User: A proline between two cysteines marks a loop on my target, thymidine kinase from Planctomycetota. What does this site ask of an 83-residue minibinder?

Target sequence: MSGGAATPLSTGQNGRIEVIQGCMFSGKTEELIARLRDARAAGRRVVACKHSIDDRYDPDHLITHTRERFDAIRAASAEAIERGAADAEVLGIDEGHFFGLPLVAVARRLAAGGRRVIVVGLEHDAWGRPFDPMPQLAELALHVVSKRCPCTVCGAAAMFTQRMVPVTDRCMVGGVGDYEPRCRAHFEPLPPPP

Starting binder: MSEEEKSALPEQVDLKGYRIRVFSFQGKYYISARKGRKSFMIEITEETYKELAKAVKSNDPELLAKLYSFVKSLDDAGAYYGN

Predicted starting complex, target first:
């Protein structure tokens, strides 16, 4: 693809979408950081992005539960990611679920332009439903990796993010103490909002 | 043959208002604690896991006091994301 941001030095390399998904605490961001570091070490131009809505921990870095860090730009929308991508050959997007369905079109365009686009996000929302746009991105992805961690109740593989306090909005912003990872057997979903 | 069958049941103790659990999961180790509606989970080293799991299993007051001090220090430091 030779779109408007053409990369004349790129040969034999097709753009693609990769998805890393799982519940909170699953190690998704750690996996993203590892891939971005490998790409940078291989000489690629790398940009990482996070949504500006969740900047309580570190507004200028991706941070894992193990406190690994990677420099990131903040974006308030999927369109801002596209503007901030600049000449990146590899683009990492943490918490992709905050960007909504517009991220699908943005990721497609960036990949069509020859870029490697890696999106990380929650597999399910607090109601146990698939968390748009993650299923749509997974359908477009060359590779999907599902990360797991132990259920806090029984130790089995967790795939749901259990809200521990009442939910007052639908974006799932909150501190670590507001959520726990749960397996299907020990996940108690909130009723869907009206 | 599932990853669920490889999971160990967590070691658990209730101690001074905390419900404390330690996990071994897919070659990694974790501690979690809940007090009221507040909870956290953090990855720990295998060496730390062995020490904390021993404390969780025991009725030894000195080991339990050490476990409590560890959990309390994590809670006070805000041992969630970004700490």
């Amino acid at each position: 693809m030779s779109g408007g941001a053409a990369t004349p030095l790129s040969t034999g390399q097709n753009g693609r979408i990769e998805v890393i998904q799982g519940c909170m605490f699953s190690g998704k961001t750690e996996e993203l950081i590892a891939r971005l570091r490998d790409a940078r070490a291989a000489g690629r131009r790398v940009v990482a992005c996070k949504h500006s809505i969740d900047d309580r921990y570190d507004p200028d870095h991706l941070i894992t539960h193990t406190r690994e860090r990677f420099d990131a730009i903040r974006a308030a929308s999927a369109e801002a990611i596209e503007r901030g991508a600049a000449d990146a050959e590899v683009l990492g997007i943490d918490e992709g679920h905050f960007f909504g369905l517009p991220l699908v079109a943005v990721a497609r365009r960036l990949a069509a332009g020859g870029r490697r686009v890696i999106v990380v996000g929650l597999e399910h929302d607090a109601w146990g439903r698939p968390f748009d746009p993650m299923p749509q991105l997974a359908e477009l992805a060359l590779h999907v990796v599902s990360k797991r961690c132990p259920c806090t109740v029984c130790g089995a593989a967790a795939m749901f993010t259990q809200r521990m306090v009442p939910v007052t909005d639908r974006c799932m912003v909150g501190g670590v103490g507001d959520y726990e990872p749960r397996c299907r057997a020990h996940f108690e979903p909130l009723p869907p909002p009206p | 043959m599932s990853e669920e069958e490889k999971s160990a049941l967590p070691e658990q103790v209730d101690l001074k208002g905390y419900r404390i659990r330690v996990f071994s999961f897919q070659g990694k180790y974790y501690i979690s604690a809940r007090k009221g509606r507040k909870s956290f989970m953090i990855e720990i080293t295998e060496e730390t896991y062995k020490e904390l799991a021993k404390a969780v299993k025991s009725n030894d007051p000195e080991l339990l006091a050490k476990l409590y001090s560890f959990v309390k220090s994590l809670d006070d430091a805000g041992a969630y994301y970004g700490n």

Expert: That proline is the target's P150, and the starting binder meets it with strand residues F23, F25, Y30 and M41. All structures and binding effects here are computed, and only experiments could confirm them. Each round is compared with the reference, the best design so far.

User: What comes of editing the binder with P to K at position 10 and Y to R at position 80?

Expert: The pair is expected to hurt. Binder P10, in a loop, rests against target C154, while binder Y80 has no consistent partner. The variant cannot be placed reliably, so its contacts are unknown, and neither edit can be blamed alone.

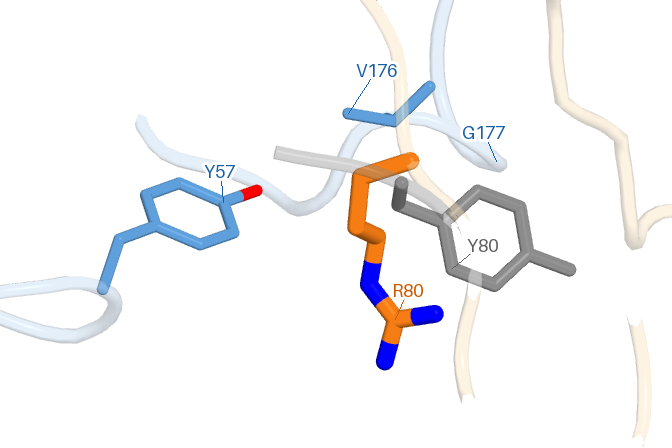
Y to R at position 80 is overlaid on the reference pose, with the old side chain gray, the new one orange, and target Y57, V176 and G177 blue. Only one of the repeated predictions is pictured each time, with dashes for its possible hydrogen bonds; the description keeps to bonds found in a majority of the models.

User: How about A to K at position 8 with F to Y at position 23?

Expert: This variant comes out far ahead in the prediction and becomes the reference. On the binder's second strand, Y23 keeps the ring contacts with target P150 and T152, loses G155, and adds a hydrogen bond to the T152 backbone. Loop position 8, previously without a partner, now grazes target C154. The added hydroxyl is a plausible cause, though the edits are not separated.

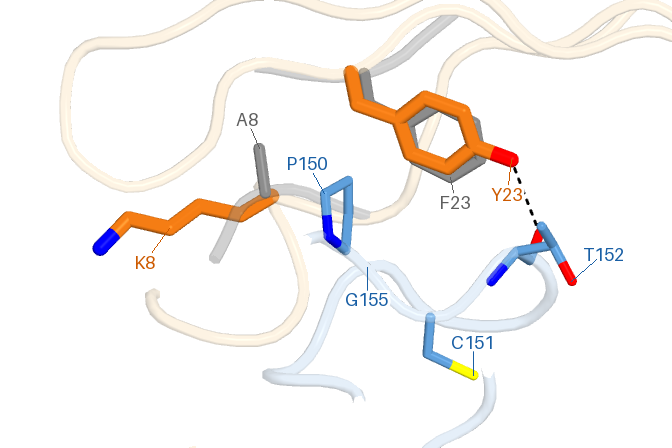
A to K at position 8 and F to Y at position 23 appear with target P150, C151, T152 and G155.

User: And P to I at position 10?

Expert: That makes a poorer predicted binder. Proline lies against target C154, whereas isoleucine finds no lasting contact, and binder R37 also loses target V165. Proline restricts the backbone, which may hold this loop in a useful shape.

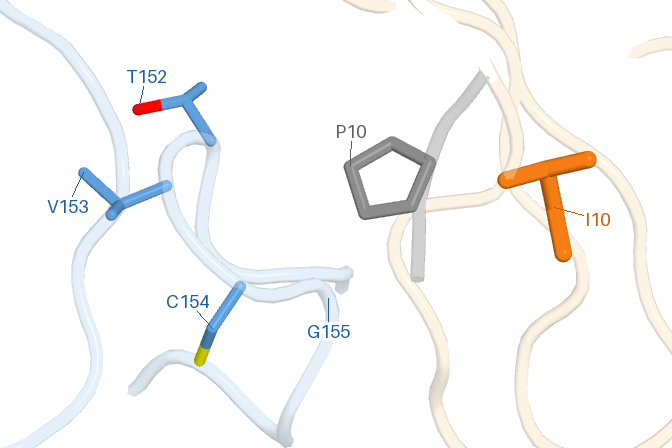
P to I at position 10 is shown with target T152 through G155.

User: What does Y to I at position 30 do?

Expert: It is predicted to be very damaging. From the binder's third strand, tyrosine covers target C149 and P150, but isoleucine reaches only P150. A shorter, branched side chain probably cannot replace the broad face of a ring, despite being hydrophobic.

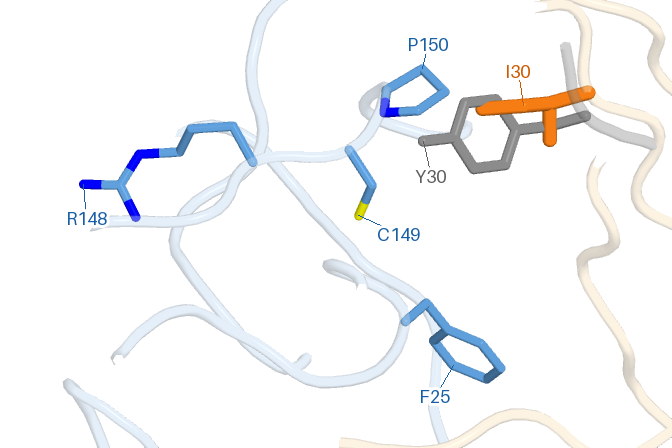
Y to I at position 30 is shown with target F25, R148, C149 and P150.

User: Suppose the round combines P to E at position 10 and N to Y at position 83.

Expert: The result is expected to be a much weaker binder. Glutamate loses proline's contact with target C154. At the binder's tail, asparagine's hydrogen bond to the backbone of target T29 gives way to a faint tyrosine contact with target V173. Either loss could contribute.

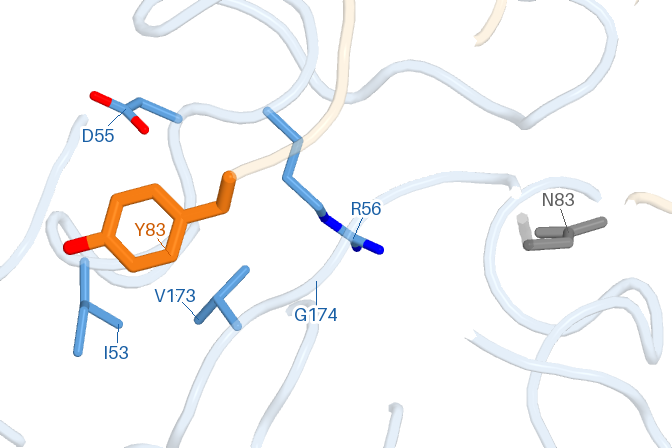
N to Y at position 83 appears with target D55, R56 and V173, the old binder overlaid on the new pose.

User: What about Y to V at position 23 plus R to W at position 37?

Expert: Together they come out far behind in the prediction. In the reference, Y23 meets target P150 and T152, and loop residue R37 leans on target V165. The variant has no dependable placement. Losing the ring and its hydrogen bond may be costly, but so may adding a bulky tryptophan.

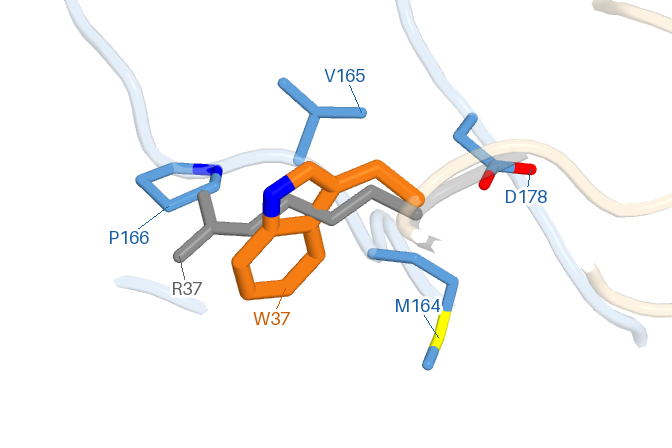
R to W at position 37 is drawn with target M164, V165, P166 and D178.

User: How does R to T at position 21 fare?

Expert: It is expected to hurt. Arginine extends from the binder's second strand to lie against target T152 and hydrogen bond to its backbone. Threonine does neither, presumably because it is too short.

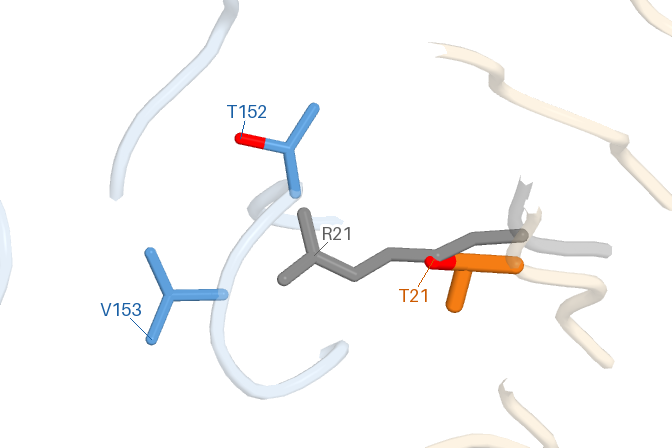
R to T at position 21 is drawn with target T152 and V153.

User: Take F to E at position 25 together with Y to I at position 30.

Expert: That is a far poorer predicted binder. The binder's F25, on the second strand, spreads across target R148, C149, P150 and A157, and Y30 shares that patch. No reliable arrangement emerges without the two rings. Since the isoleucine edit is already very damaging alone, glutamate's share is unknown.

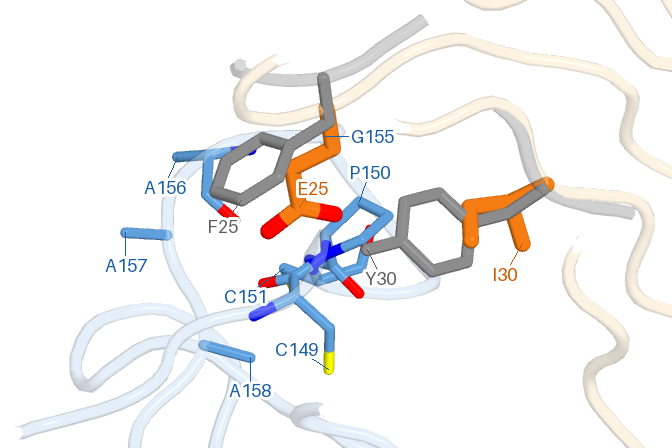
F to E at position 25 and Y to I at position 30 are overlaid on the reference pose, with target C149, P150 and A157.

User: And Y to E at position 30 alone?

Expert: It is expected to hurt badly. Tyrosine covers target C149 and P150, while the glutamate variant cannot be positioned with any certainty. This largely nonpolar patch probably offers a carboxylate little in return for the water it must shed.

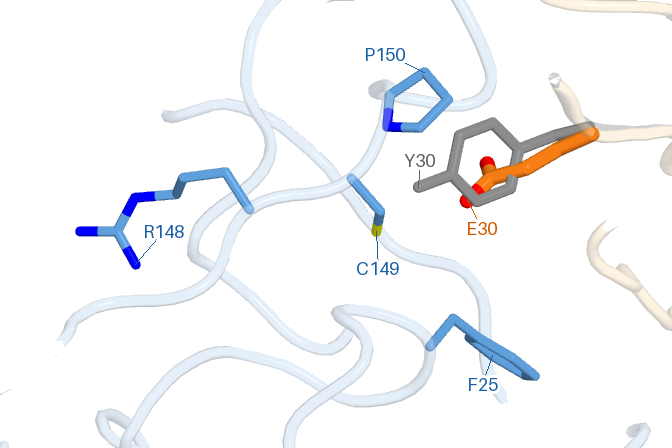
Y to E at position 30 is overlaid on the reference pose, with target F25, R148, C149 and P150.

User: What follows from S to G at position 7 and L to I at position 9?

Expert: The pair is predicted to be advantageous, and both edits enter the reference. Leucine simply rests on target C154, whereas isoleucine forms a backbone-to-backbone hydrogen bond with it. Position 7, previously unengaged, skims target C154, G155 and A156. Glycine's flexibility may let the loop settle differently, though neither edit is isolated. Binder Y23 loses its hydrogen bond, suggesting that bond is dispensable here.

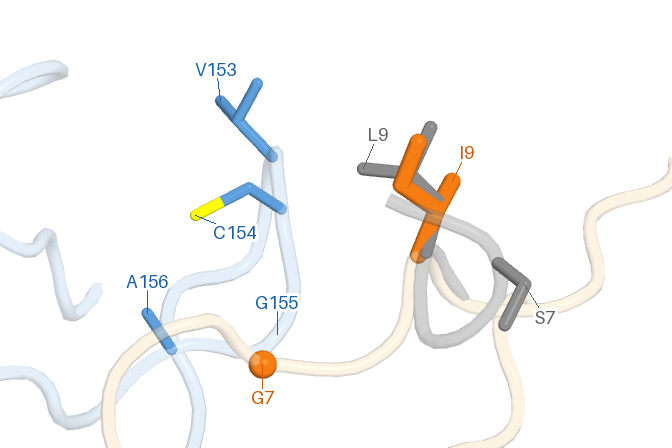
S to G at position 7 and L to I at position 9 appear with target V153 through A156, the old binder overlaid on the new pose.

User: What about S to F at position 39?

Expert: This is expected to be a stronger binder, and it becomes the reference. Serine, on the fourth strand, only brushes target V176, G177 and Y179. Phenylalanine nestles among target F25, T152, G177, E180 and P181. The ring likely fills space that serine leaves open, outweighing the lost contact between binder R34 and target M164.

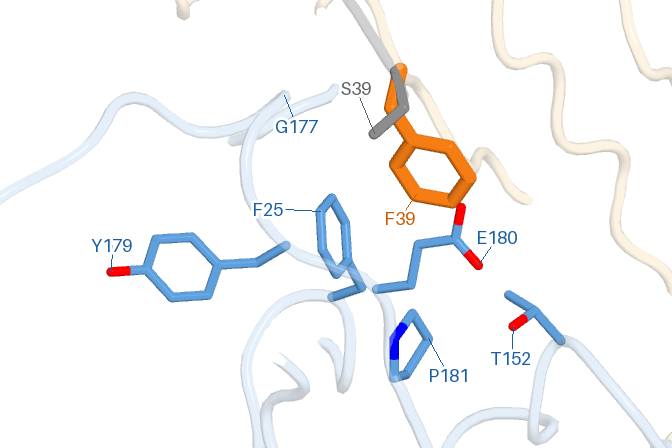
S to F at position 39 is shown with target F25, T152, G177, E180 and P181.

User: How does Y to F at position 30 compare?

Expert: It comes out about level in the prediction, so the reference keeps tyrosine. Both rings sit against target P150. Set beside isoleucine and glutamate, this suggests that the aromatic ring matters and the hydroxyl adds little.

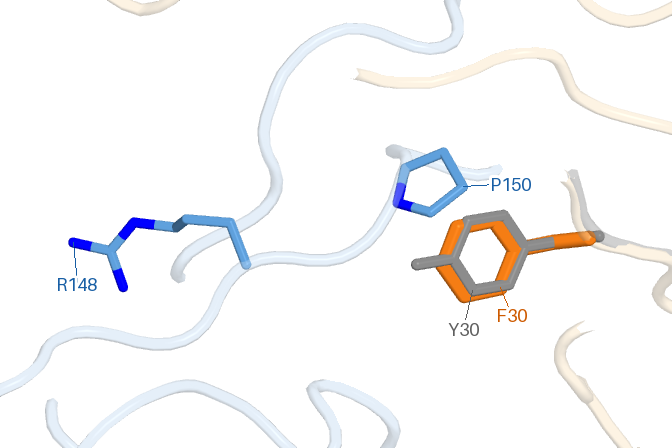
Y to F at position 30 is shown with target R148 and P150.

User: And R to Q at position 21?

Expert: It is predicted to be tolerated, with no real gain, and arginine stays. Glutamine gives up the salt bridge that arginine now makes with target E180, but retains the hydrogen bond to the target's T152 backbone. Given the threonine result, reaching that backbone seems more important than carrying a charge.

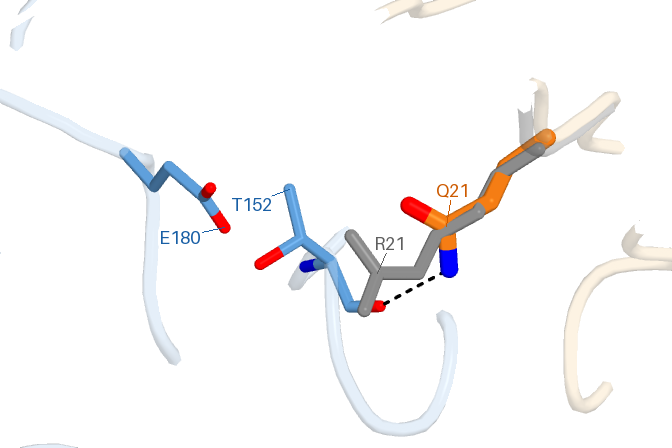
R to Q at position 21 is drawn with target T152 and E180.

User: What happens with I to P at position 9 and I to V at position 42?

Expert: Predicted binding is about the same, and the reference stands. Proline, which has no backbone NH, loses the hydrogen bond and only grazes target C154 and G155. On the fourth strand, valine meets target H65, where isoleucine has no regular partner. The effects may cancel, or both may be small.

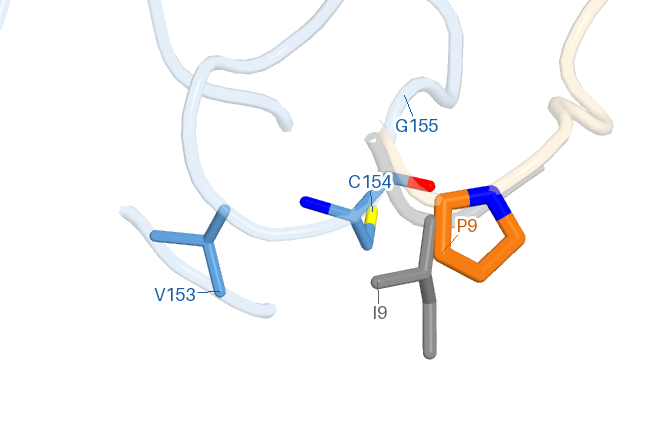
I to P at position 9 appears with target V153, C154 and G155.

User: Consider Y to V at position 23 with F to Q at position 39.

Expert: That combination is predicted to be severely damaging. It removes one ring from target P150 and T152 and another from the patch around target F25 and P181, leaving no trustworthy placement. Lost nonpolar surface is a likely cause, but the round cannot divide the blame.

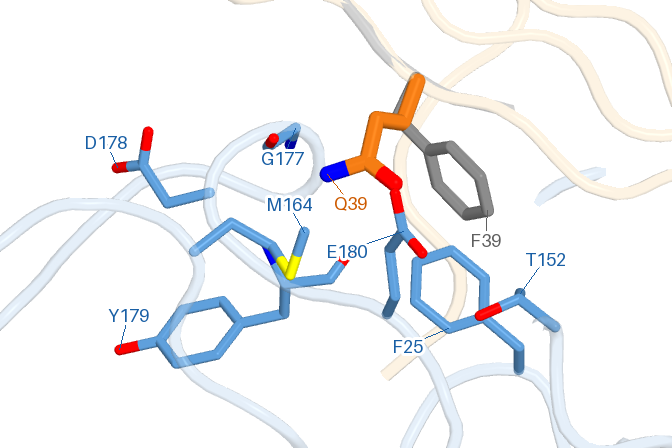
F to Q at position 39 is overlaid on the reference pose, with target F25, T152, G177 and E180.

User: What of I to L at position 9 and R to K at position 37?

Expert: They are expected to make little difference, and neither is kept. Leucine still touches target C154, without the backbone hydrogen bond. Lysine replaces arginine's salt bridge to target D178 with glancing contacts at G177 and D178. Neither the bond nor the bridge appears essential in this setting.

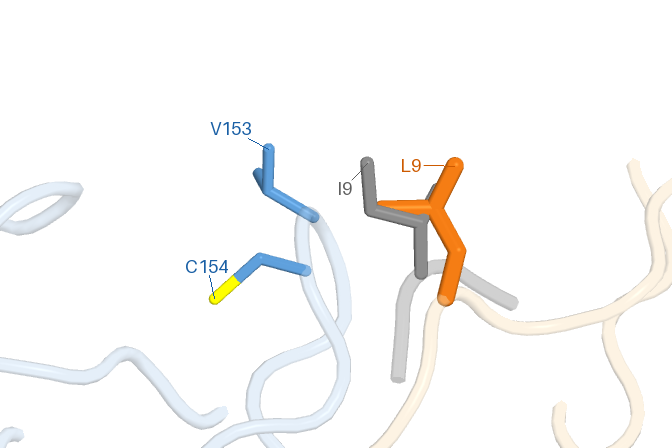
I to L at position 9 appears with target V153 and C154.

User: And R to M at position 34 with Y to I at position 80?

Expert: This variant comes out behind in the prediction. The reference's R34, on the third strand, hydrogen bonds to the backbone of target G177 and forms a salt bridge with target E180. Uncharged methionine merely brushes E180, and binder F39 also loses target G177. Position 80 gains contacts with target H65 and R67, so the lost polar contacts are the likelier cause, though that is an inference.

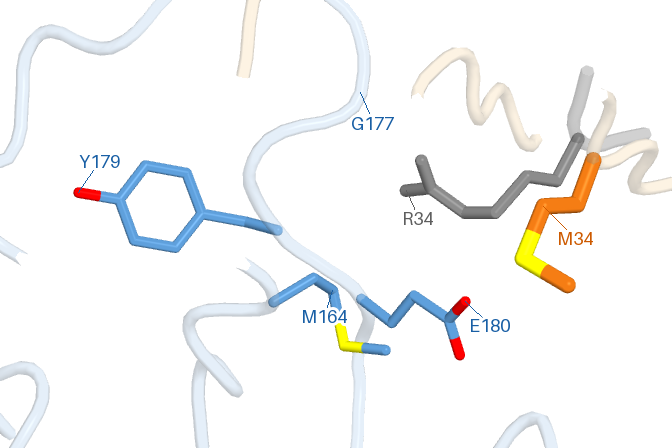
R to M at position 34 is shown with target M164, G177, Y179 and E180.

User: Which design is best overall, and what does this target want?

Expert: The best carries S to G at position 7, A to K at position 8, L to I at position 9, F to Y at position 23 and S to F at position 39. It is a far better predicted binder than the start, with a confidently modelled interface.

Its sequence is: MSEEEKGKIPEQVDLKGYRIRVYSFQGKYYISARKGRKFFMIEITEETYKELAKAVKSNDPELLAKLYSFVKSLDDAGAYYGN

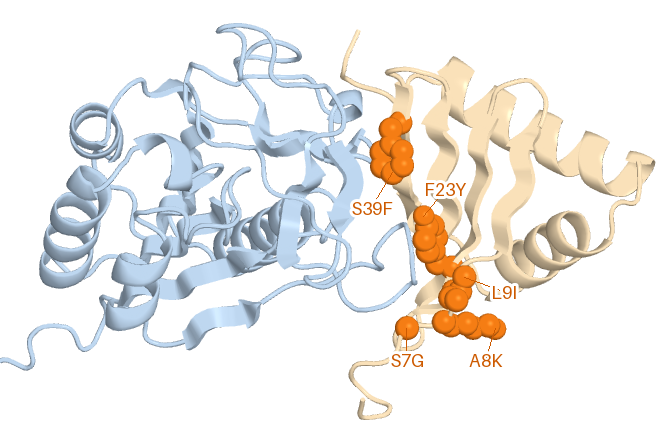
The whole complex shows the target in pale blue and the binder in pale orange, with side chains that differ from the start as orange spheres.

The predictions favor an aromatic face over target P150 and its neighbors, built from binder positions 23, 25 and 30 and supported by M41. Position 30 has the clearest evidence, accepting tyrosine or phenylalanine; the rings at 23 and 25 are removed only in paired edits. Phenylalanine at binder position 39 extends this face toward target F25 and P181.

Around that core, they favor long polar side chains: arginine or glutamine at binder position 21 for the target's T152 backbone, and probably arginine at 34 for target G177 and E180. Beside target C154, proline is preferred at binder position 10, while position 9 looks more forgiving.

They argue against isoleucine or glutamate at binder position 30, a short side chain at 21, replacing the proline at 10 and, less directly, trading the other central rings for small or polar residues.